# Minibinder design review: a Streptomyces transcriptional activator

The target is a transcriptional activator from Streptomyces, or possibly one domain of it.

Target sequence: MITRIIDVAHTVATHRTPPGPHHNPSAARQAITTGLEADHTAEILYRAWMRLEAACGNRTGLHTAITRLQHINTTLDCSPEPETTQLINQLLKPTPHGETPHP

Starting binder sequence: SLSEAELRELARLLRELYEAVSGEISLEEVERFQRRIEELIVGESEYLTIINQIGRDARKAAEEKDPERRRLRKQAVAHKIASFIERVERELQ

The predicted pose of the binder on its target:
Amino acid sequence: MITRIIDVAHTVATHRTPPGPHHNPSAARQAITTGLEADHTAEILYRAWMRLEAACGNRTGLHTAITRLQHINTTLDCSPEPETTQLINQLLKPTPHGETPHP
Amino acid sequence: SLSEAELRELARLLRELYEAVSGEISLEEVERFQRRIEELIVGESEYLTIINQIGRDARKAAEEKDPERRRLRKQAVAHKIASFIERVERELQ
């Protein structure tokens, strides 16, 4: 079932996204890529992608993820979920040094 | 905020809505489930925003004439419902 593939991809990506004792950005990115190849409309994976790139300090990658989701939403005449809008606003704001980015 | 019983009922209604958009979309069923959900979550502005987005997107999917775009629209709205269910189920834990 496509939804289960998306759930697994999101779980693996979250587990491997920095920081954490088991972080692995390459594994996180691969899980996200695999999930989006199965279904490129899965907004939860775009949020995971944004979190990954932000955690890695990859501003270009962060903007790519945001732009890719915006393109899909524009194509389908859809709005992002409120959680996604909040996340984008948080990740694009200047973050004070020393803020803990982990839950 | 919603009680545990209200969260369980919300999750149940959202699963019904997920099934309603996964096959051939009946806008009557979608609107019926949406209305029941809205009554349950009155006062929850963020949840109301989400359910209104879902209803709007389901209508666009039902009205889409191009089979490929209709499939993509159905997938997108199904993901929004699934995301909402996951959020509700986390509050139950």

All structures and binding effects here are computed and would need experiments to confirm them.

## Step 1: Q53L

Gln53, on the binder's third helix, hydrogen-bonds to the backbone of target Pro80. For the Q53L variant, the predicted strength of binding shrinks. Leucine only grazes the target from Ser79 to Pro82, although binder Arg56 gains a hydrogen bond to target Ser79. The likely cost is the backbone bond, which a hydrocarbon side chain cannot make. The starting sequence remains the working design.

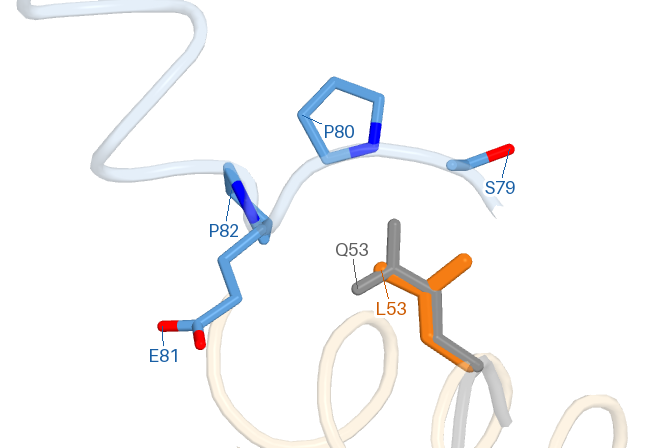
Q53L beside target Ser79, Pro80, Glu81 and Pro82, with the old side chain gray, the new one orange and target residues blue. In every panel, a dashed line is a polar contact in that particular model; some don't hold up in repeat predictions, and the text doesn't count them.

## Step 2: K60E and Q75E

Binder Lys60 lies against target Asp77, forming a salt bridge and a hydrogen bond to its backbone. Gln75, on the binder's fourth helix, hydrogen-bonds to target Asp39. Carrying K60E and Q75E, the binder is expected to be much weaker than the working design. No reliable bound arrangement emerges. Each swap puts a negative charge near an aspartate, so repulsion is plausible at either site. Both are dropped.

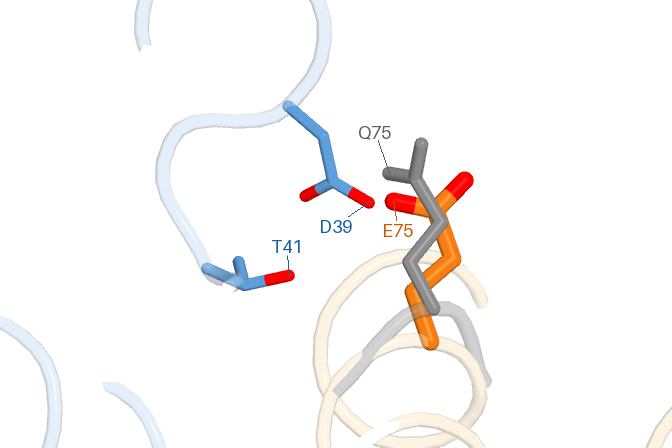
Q75E with target Asp39 and Thr41.

## Step 3: D57N

Asp57, on the binder's third helix, rests against target Cys78. For the D57N variant, the computed affinity declines sharply. Asparagine only brushes target Asp77 and Cys78, while binder Lys80 leaves target Glu81 for Cys78 and a salt bridge with Glu43. Since the side chain hardly changes size, the aspartate's charge may be what holds nearby basic residues in position. Asp57 stays.

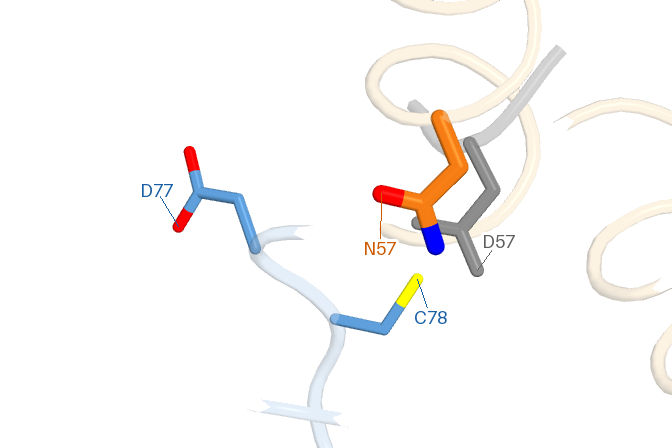
D57N with target Asp77 and Cys78.

## Step 4: I50F and H79V

Binder Ile50 sits against target Pro82. His79, on the binder's fourth helix, hydrogen-bonds to target Asp39 and lies across Asp39, Thr41 and Ala42. The double variant's modelled binding falls far short of the working design's, and its placement on the target is uncertain. Phenylalanine may crowd the proline, and valine cannot supply the hydrogen bond, but the effects cannot be separated. Neither swap is kept.

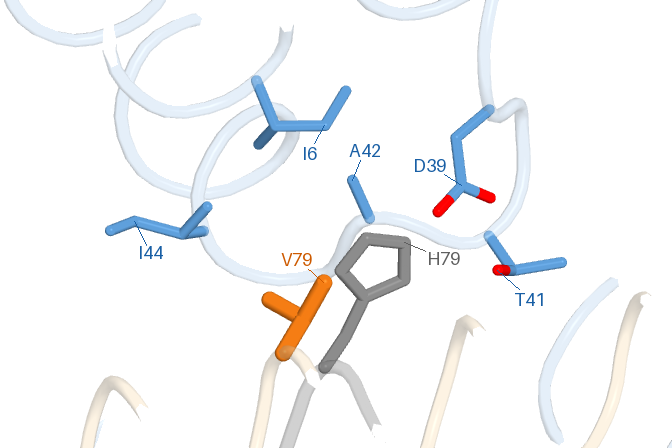
H79V with target Ile6, Asp39, Thr41, Ala42 and Ile44.

## Step 5: Q53S

This swap shortens binder Gln53, the partner of target Pro80's backbone, while keeping it polar. As I read the prediction, Q53S is a large loss for binding. Serine makes no lasting contact, and binder Glu46 comes away from target Pro82. Together with step 1, this suggests the position needs both reach and a hydrogen-bonding tip. Gln53 stays.

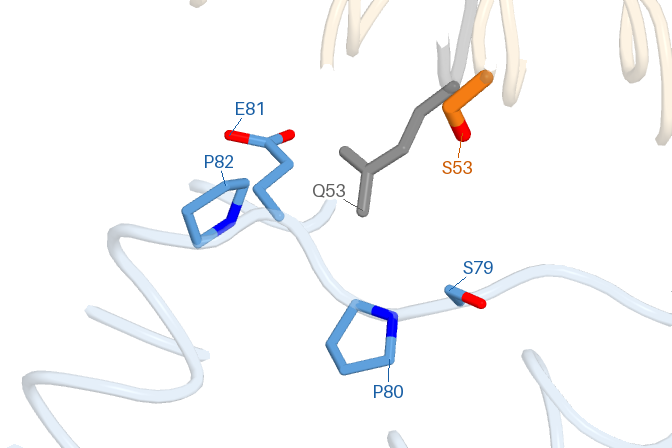
Q53S with target Ser79, Pro80, Glu81 and Pro82.

## Step 6: H79Q and S83K

Binder His79 contacts target Asp39, Thr41 and Ala42. One helical turn along, binder Ser83 hydrogen-bonds to target Arg47 and Glu81. With H79Q and S83K on the binder, predicted binding is far down against the working design. The complex cannot be modelled with confidence. A long, positive lysine may fit poorly beside target Arg47, though the glutamine could also be responsible. Both are discarded.

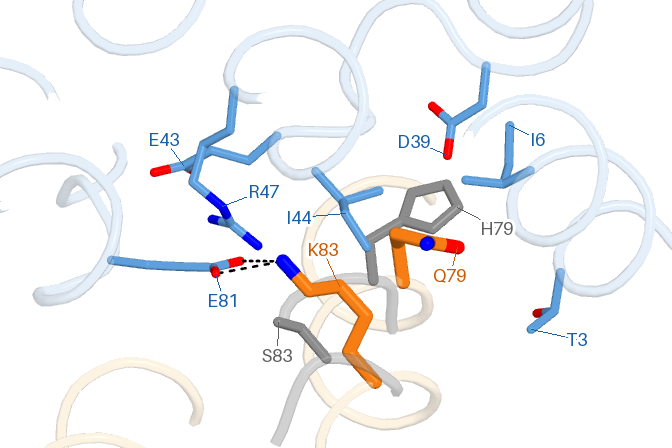
H79Q and S83K with target Thr3, Ile6, Asp39, Glu43, Ile44, Arg47 and Glu81.

## Step 7: R73I and K80R

Both positions lie on the binder's fourth helix. Arg73 leans on target Leu76 and hydrogen-bonds to its backbone, while Lys80 bonds to the backbone of target Ser79 and lies along Glu81. For this variant, the computed strength of binding shrinks greatly, and no dependable docking is found. Isoleucine cannot make the arginine's hydrogen bond, and arginine may be too bulky for the lysine's place. Either could explain the result, and neither is kept.

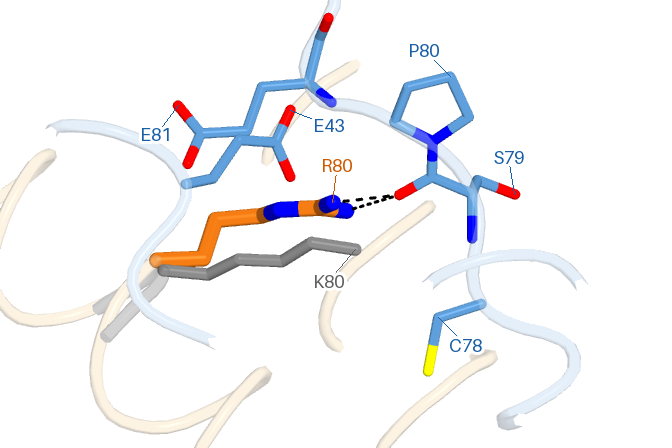
K80R with target Glu43, Cys78, Ser79, Pro80 and Glu81.

## Step 8: Q34T and E46P

Gln34, on the binder's second helix, has no persistent target contact. Glu46, near the start of its third helix, touches target Pro82. Carrying Q34T and E46P, the binder is predicted to be stronger than the working design, and both swaps go forward.

Neither new residue holds on to the target. Binder Ile50 gains contact with target Glu81, and binder Gln75 loses its bond to target Asp39, which hardly explains the gain. Proline may steady the helix's first turn, or removing a negative charge near an acidic surface may help, but the threonine's share is unknown.

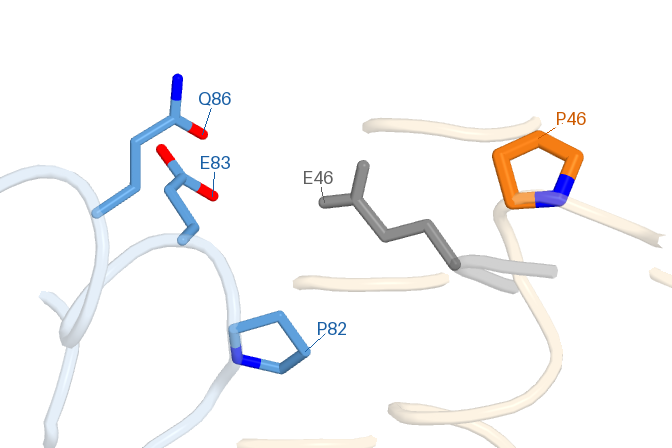
E46P with target Pro82, Glu83 and Gln86.

## Step 9: Q53D and L72W

Binder Gln53 bonds to the backbone of target Pro80, while Leu72, on the binder's fourth helix, only skims target His40, Thr41 and Leu76. For the variant with both swaps, the predicted affinity declines. Tryptophan settles against target His40 and Leu76, but aspartate scarcely reaches target Ser79, and binder Thr49 and Ile50 lose contact with target Pro82 and Glu81, respectively. Losing the glutamine may outweigh any benefit from the larger ring, which is not tested alone. Both are dropped.

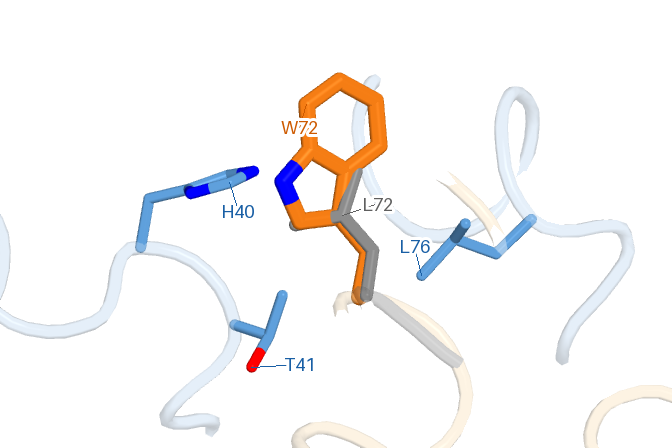
L72W with target His40, Thr41 and Leu76.

## Step 10: Q53N and A76V

Binder Gln53 again starts out bonded to target Pro80. Ala76, on the binder's fourth helix, nestles against target Thr41 and hydrogen-bonds to it through its own backbone. The double variant's computed binding parallels the working design's. Valine keeps the Thr41 contact without the bond. Asparagine only brushes target Pro80 and Pro82, and binder Thr49 and Ile50 lose the same contacts as in step 9. The swaps may both be neutral or may cancel out, and the working design is unchanged.

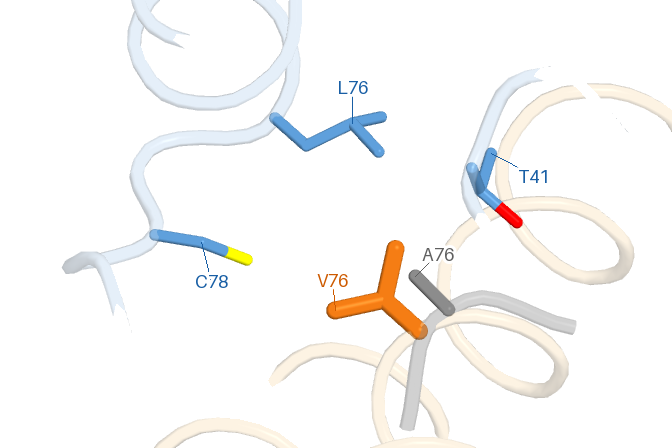
A76V with target Thr41, Leu76 and Cys78.

## Step 11: I50L

Binder Ile50 lies against target Glu81 and Pro82. To my eye, the modelled I50L is a non-event for binding. Leucine covers the same residues, so either aliphatic shape seems to serve. Elsewhere, binder Gln75 regains its bond to target Asp39 and binder Arg87 forms a salt bridge with target Glu83, while binder Ala76 loses its snug contact with target Thr41. Ile50 stays.

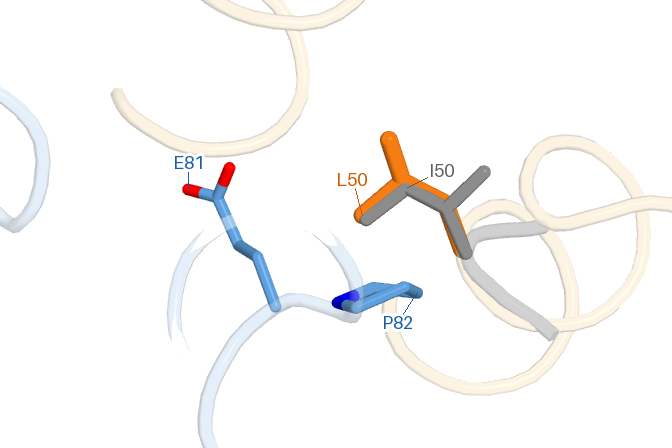
I50L with target Glu81 and Pro82.

## Step 12: I50L and K60R

Binder Ile50 touches target Glu81 and Pro82, and in the working design Lys60 hydrogen-bonds to the backbone of target Asp77. With I50L and K60R on the binder, expected binding is flat. Leucine preserves its contacts, arginine keeps the bond and also rests on Asp77, and binder Arg87 again pairs with target Glu83. Since I50L alone is neutral, position 60 appears to accept either basic residue. Neither swap is adopted.

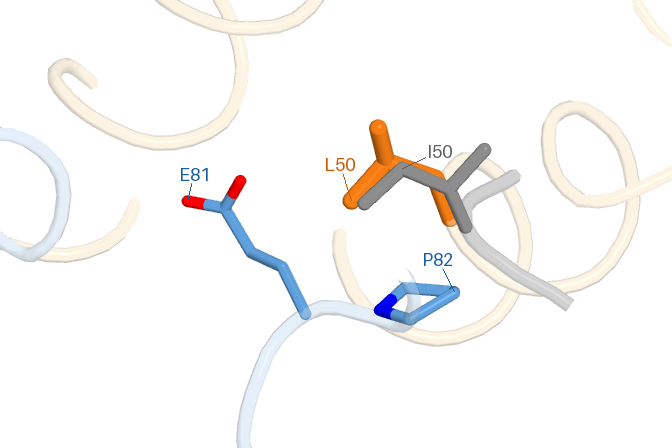
I50L, from the variant that also carries K60R, with target Glu81 and Pro82.

## Step 13: R73E

Binder Arg73 presses against target Leu76 and hydrogen-bonds to its backbone. For the R73E variant, the predicted strength of binding shrinks steeply. Glutamate still touches Leu76, but the bond disappears, as does the one from binder Lys60 to the backbone of target Asp77. Like isoleucine in step 7, glutamate cannot donate a hydrogen bond, and its charge is probably unwelcome near Asp77. Arg73 stays.

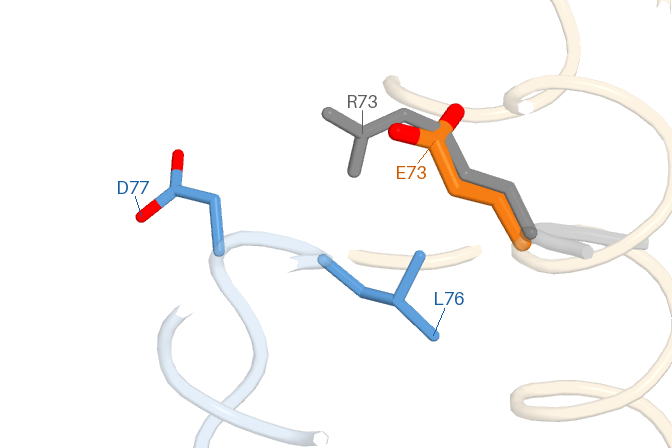
R73E with target Leu76 and Asp77.

## Step 14: A76V

Binder Ala76, which touches target Thr41 and bonds to it through the backbone, now changes by itself. Carrying A76V, the binder is predicted to be stronger than the working design, and the swap is kept. Valine stays against Thr41 but loses the bond, so the contacts alone do not explain the gain. Its extra methyl groups may fill the space better. The result also suggests that Q53N masked this benefit in step 10.

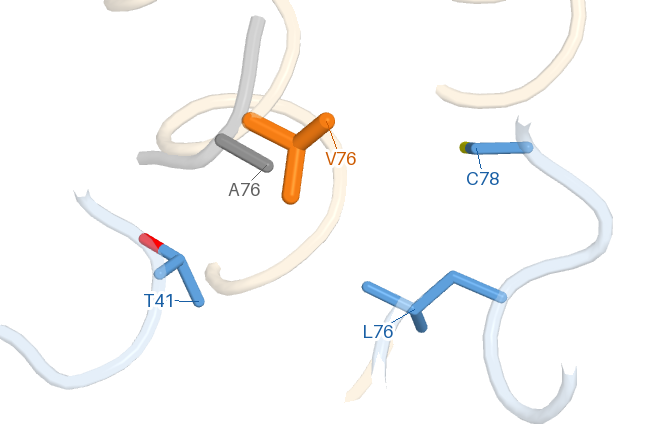
A76V with target Thr41, Leu76 and Cys78.

## Step 15: Q75S and H79N

Binder Gln75 now only grazes target Asp39 and Thr41. Binder His79 hydrogen-bonds to Asp39 and lies against Asp39, Thr41 and Ala42. For the variant with Q75S and H79N, the computed affinity improves, and both swaps join the working design.

Serine remains at the margin, while asparagine hydrogen-bonds to target Arg4, Asp39 and Thr41. Binder Arg87 also gains the salt bridge with target Glu83. A compact amide that both donates and accepts hydrogen bonds plausibly suits this polar patch, although neither swap is isolated. The longer amide in step 6 came with S83K, so it offers no clean comparison.

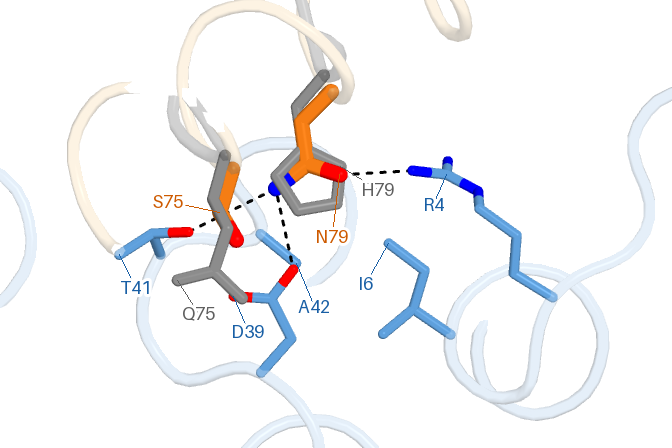
H79N and Q75S with target Arg4, Ile6, Asp39, Thr41 and Ala42.

## Step 16: R15L

Arg15, on the binder's first helix, makes glancing contact with target Met1. The R15L variant's predicted binding is level with the working design's. Leucine meets target Ile2, and binder Asn79 and Glu89 gain hydrogen bonds to the backbones of target Thr41 and Met1, respectively. Binder Arg87 loses its salt bridge. These changes may offset one another, or the end of the target chain may offer little grip. Arg15 stays.

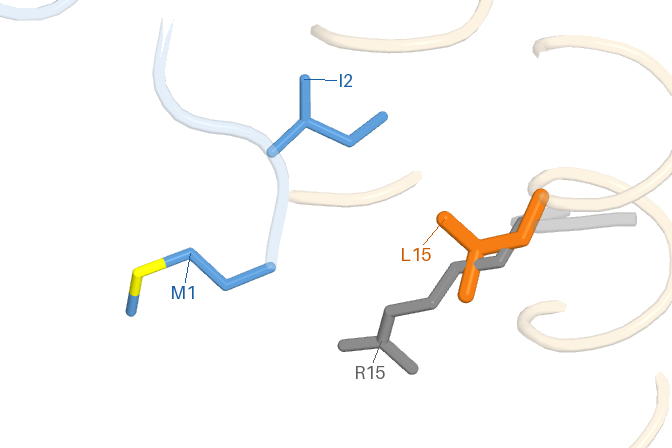
R15L with target Met1 and Ile2.

## Step 17: S75Y

Binder Ser75 lightly touches target Asp39 and Thr41. The way I see the prediction, S75Y makes no real difference to binding. Tyrosine lies against Asp39, but an aromatic ring probably gains little from a charged partner at the edge of the interface. Ser75 stays.

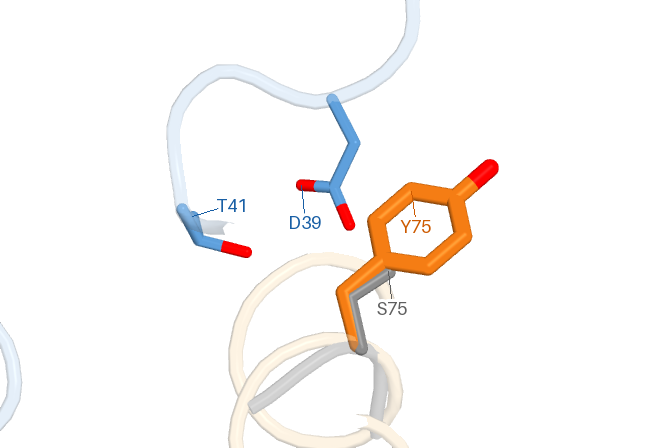
S75Y with target Asp39 and Thr41.

## The resulting design

The best design is the one from step 15, carrying Q34T, E46P, Q75S, A76V and H79N. It is predicted to bind far better than the starting sequence, with a confidently modelled interface.

Final binder sequence: SLSEAELRELARLLRELYEAVSGEISLEEVERFTRRIEELIVGESPYLTIINQIGRDARKAAEEKDPERRRLRKSVVANKIASFIERVERELQ

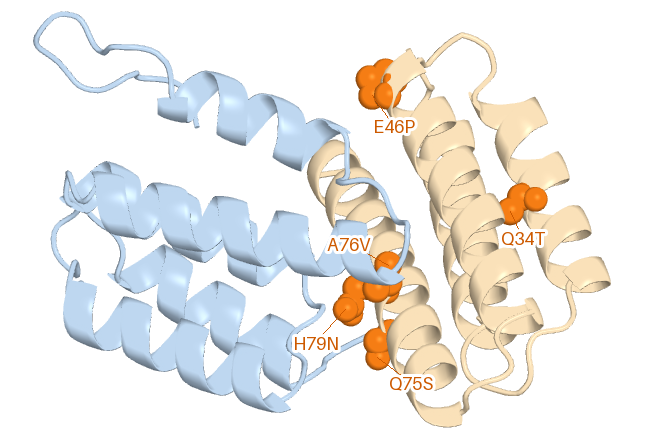
The whole final complex, with the target pale blue, the binder pale orange and side chains that differ from the start shown as orange spheres.

## What this target wants from a binder

The predictions favor hydrogen-bond donors that reach the target's backbone from Thr75 to Pro80. Binder Arg69 bonds to target Thr75, Arg73 to Leu76, Lys60 to Asp77, Lys80 to Ser79 and Gln53 to Pro80. Single swaps make the clearest case for Gln53 and Arg73, and for Asp57 against target Cys78. Position 60 appears to take lysine or arginine.

Around these bonds, the models favor modest nonpolar contacts: isoleucine or leucine at binder position 50 against target Pro82, and valine at 76 against target Thr41. Compact polar residues seem to suit the charged patches, with binder Asn79 joining target Arg4, Asp39 and Thr41, and binder Ser83 joining target Arg47 and Glu81. Binder Thr34 and Pro46 are worth keeping as a pair.

The predictions argue against shortening binder Gln53 or making it nonpolar, neutralizing Asp57, and putting glutamate at 73. Glutamates at binder positions 60 and 75 also fare badly, though they are tested only together. Extra contact at positions 15 and 75 brings no computed gain, so preserving the backbone hydrogen bonds appears to matter more than enlarging the edges of the interface.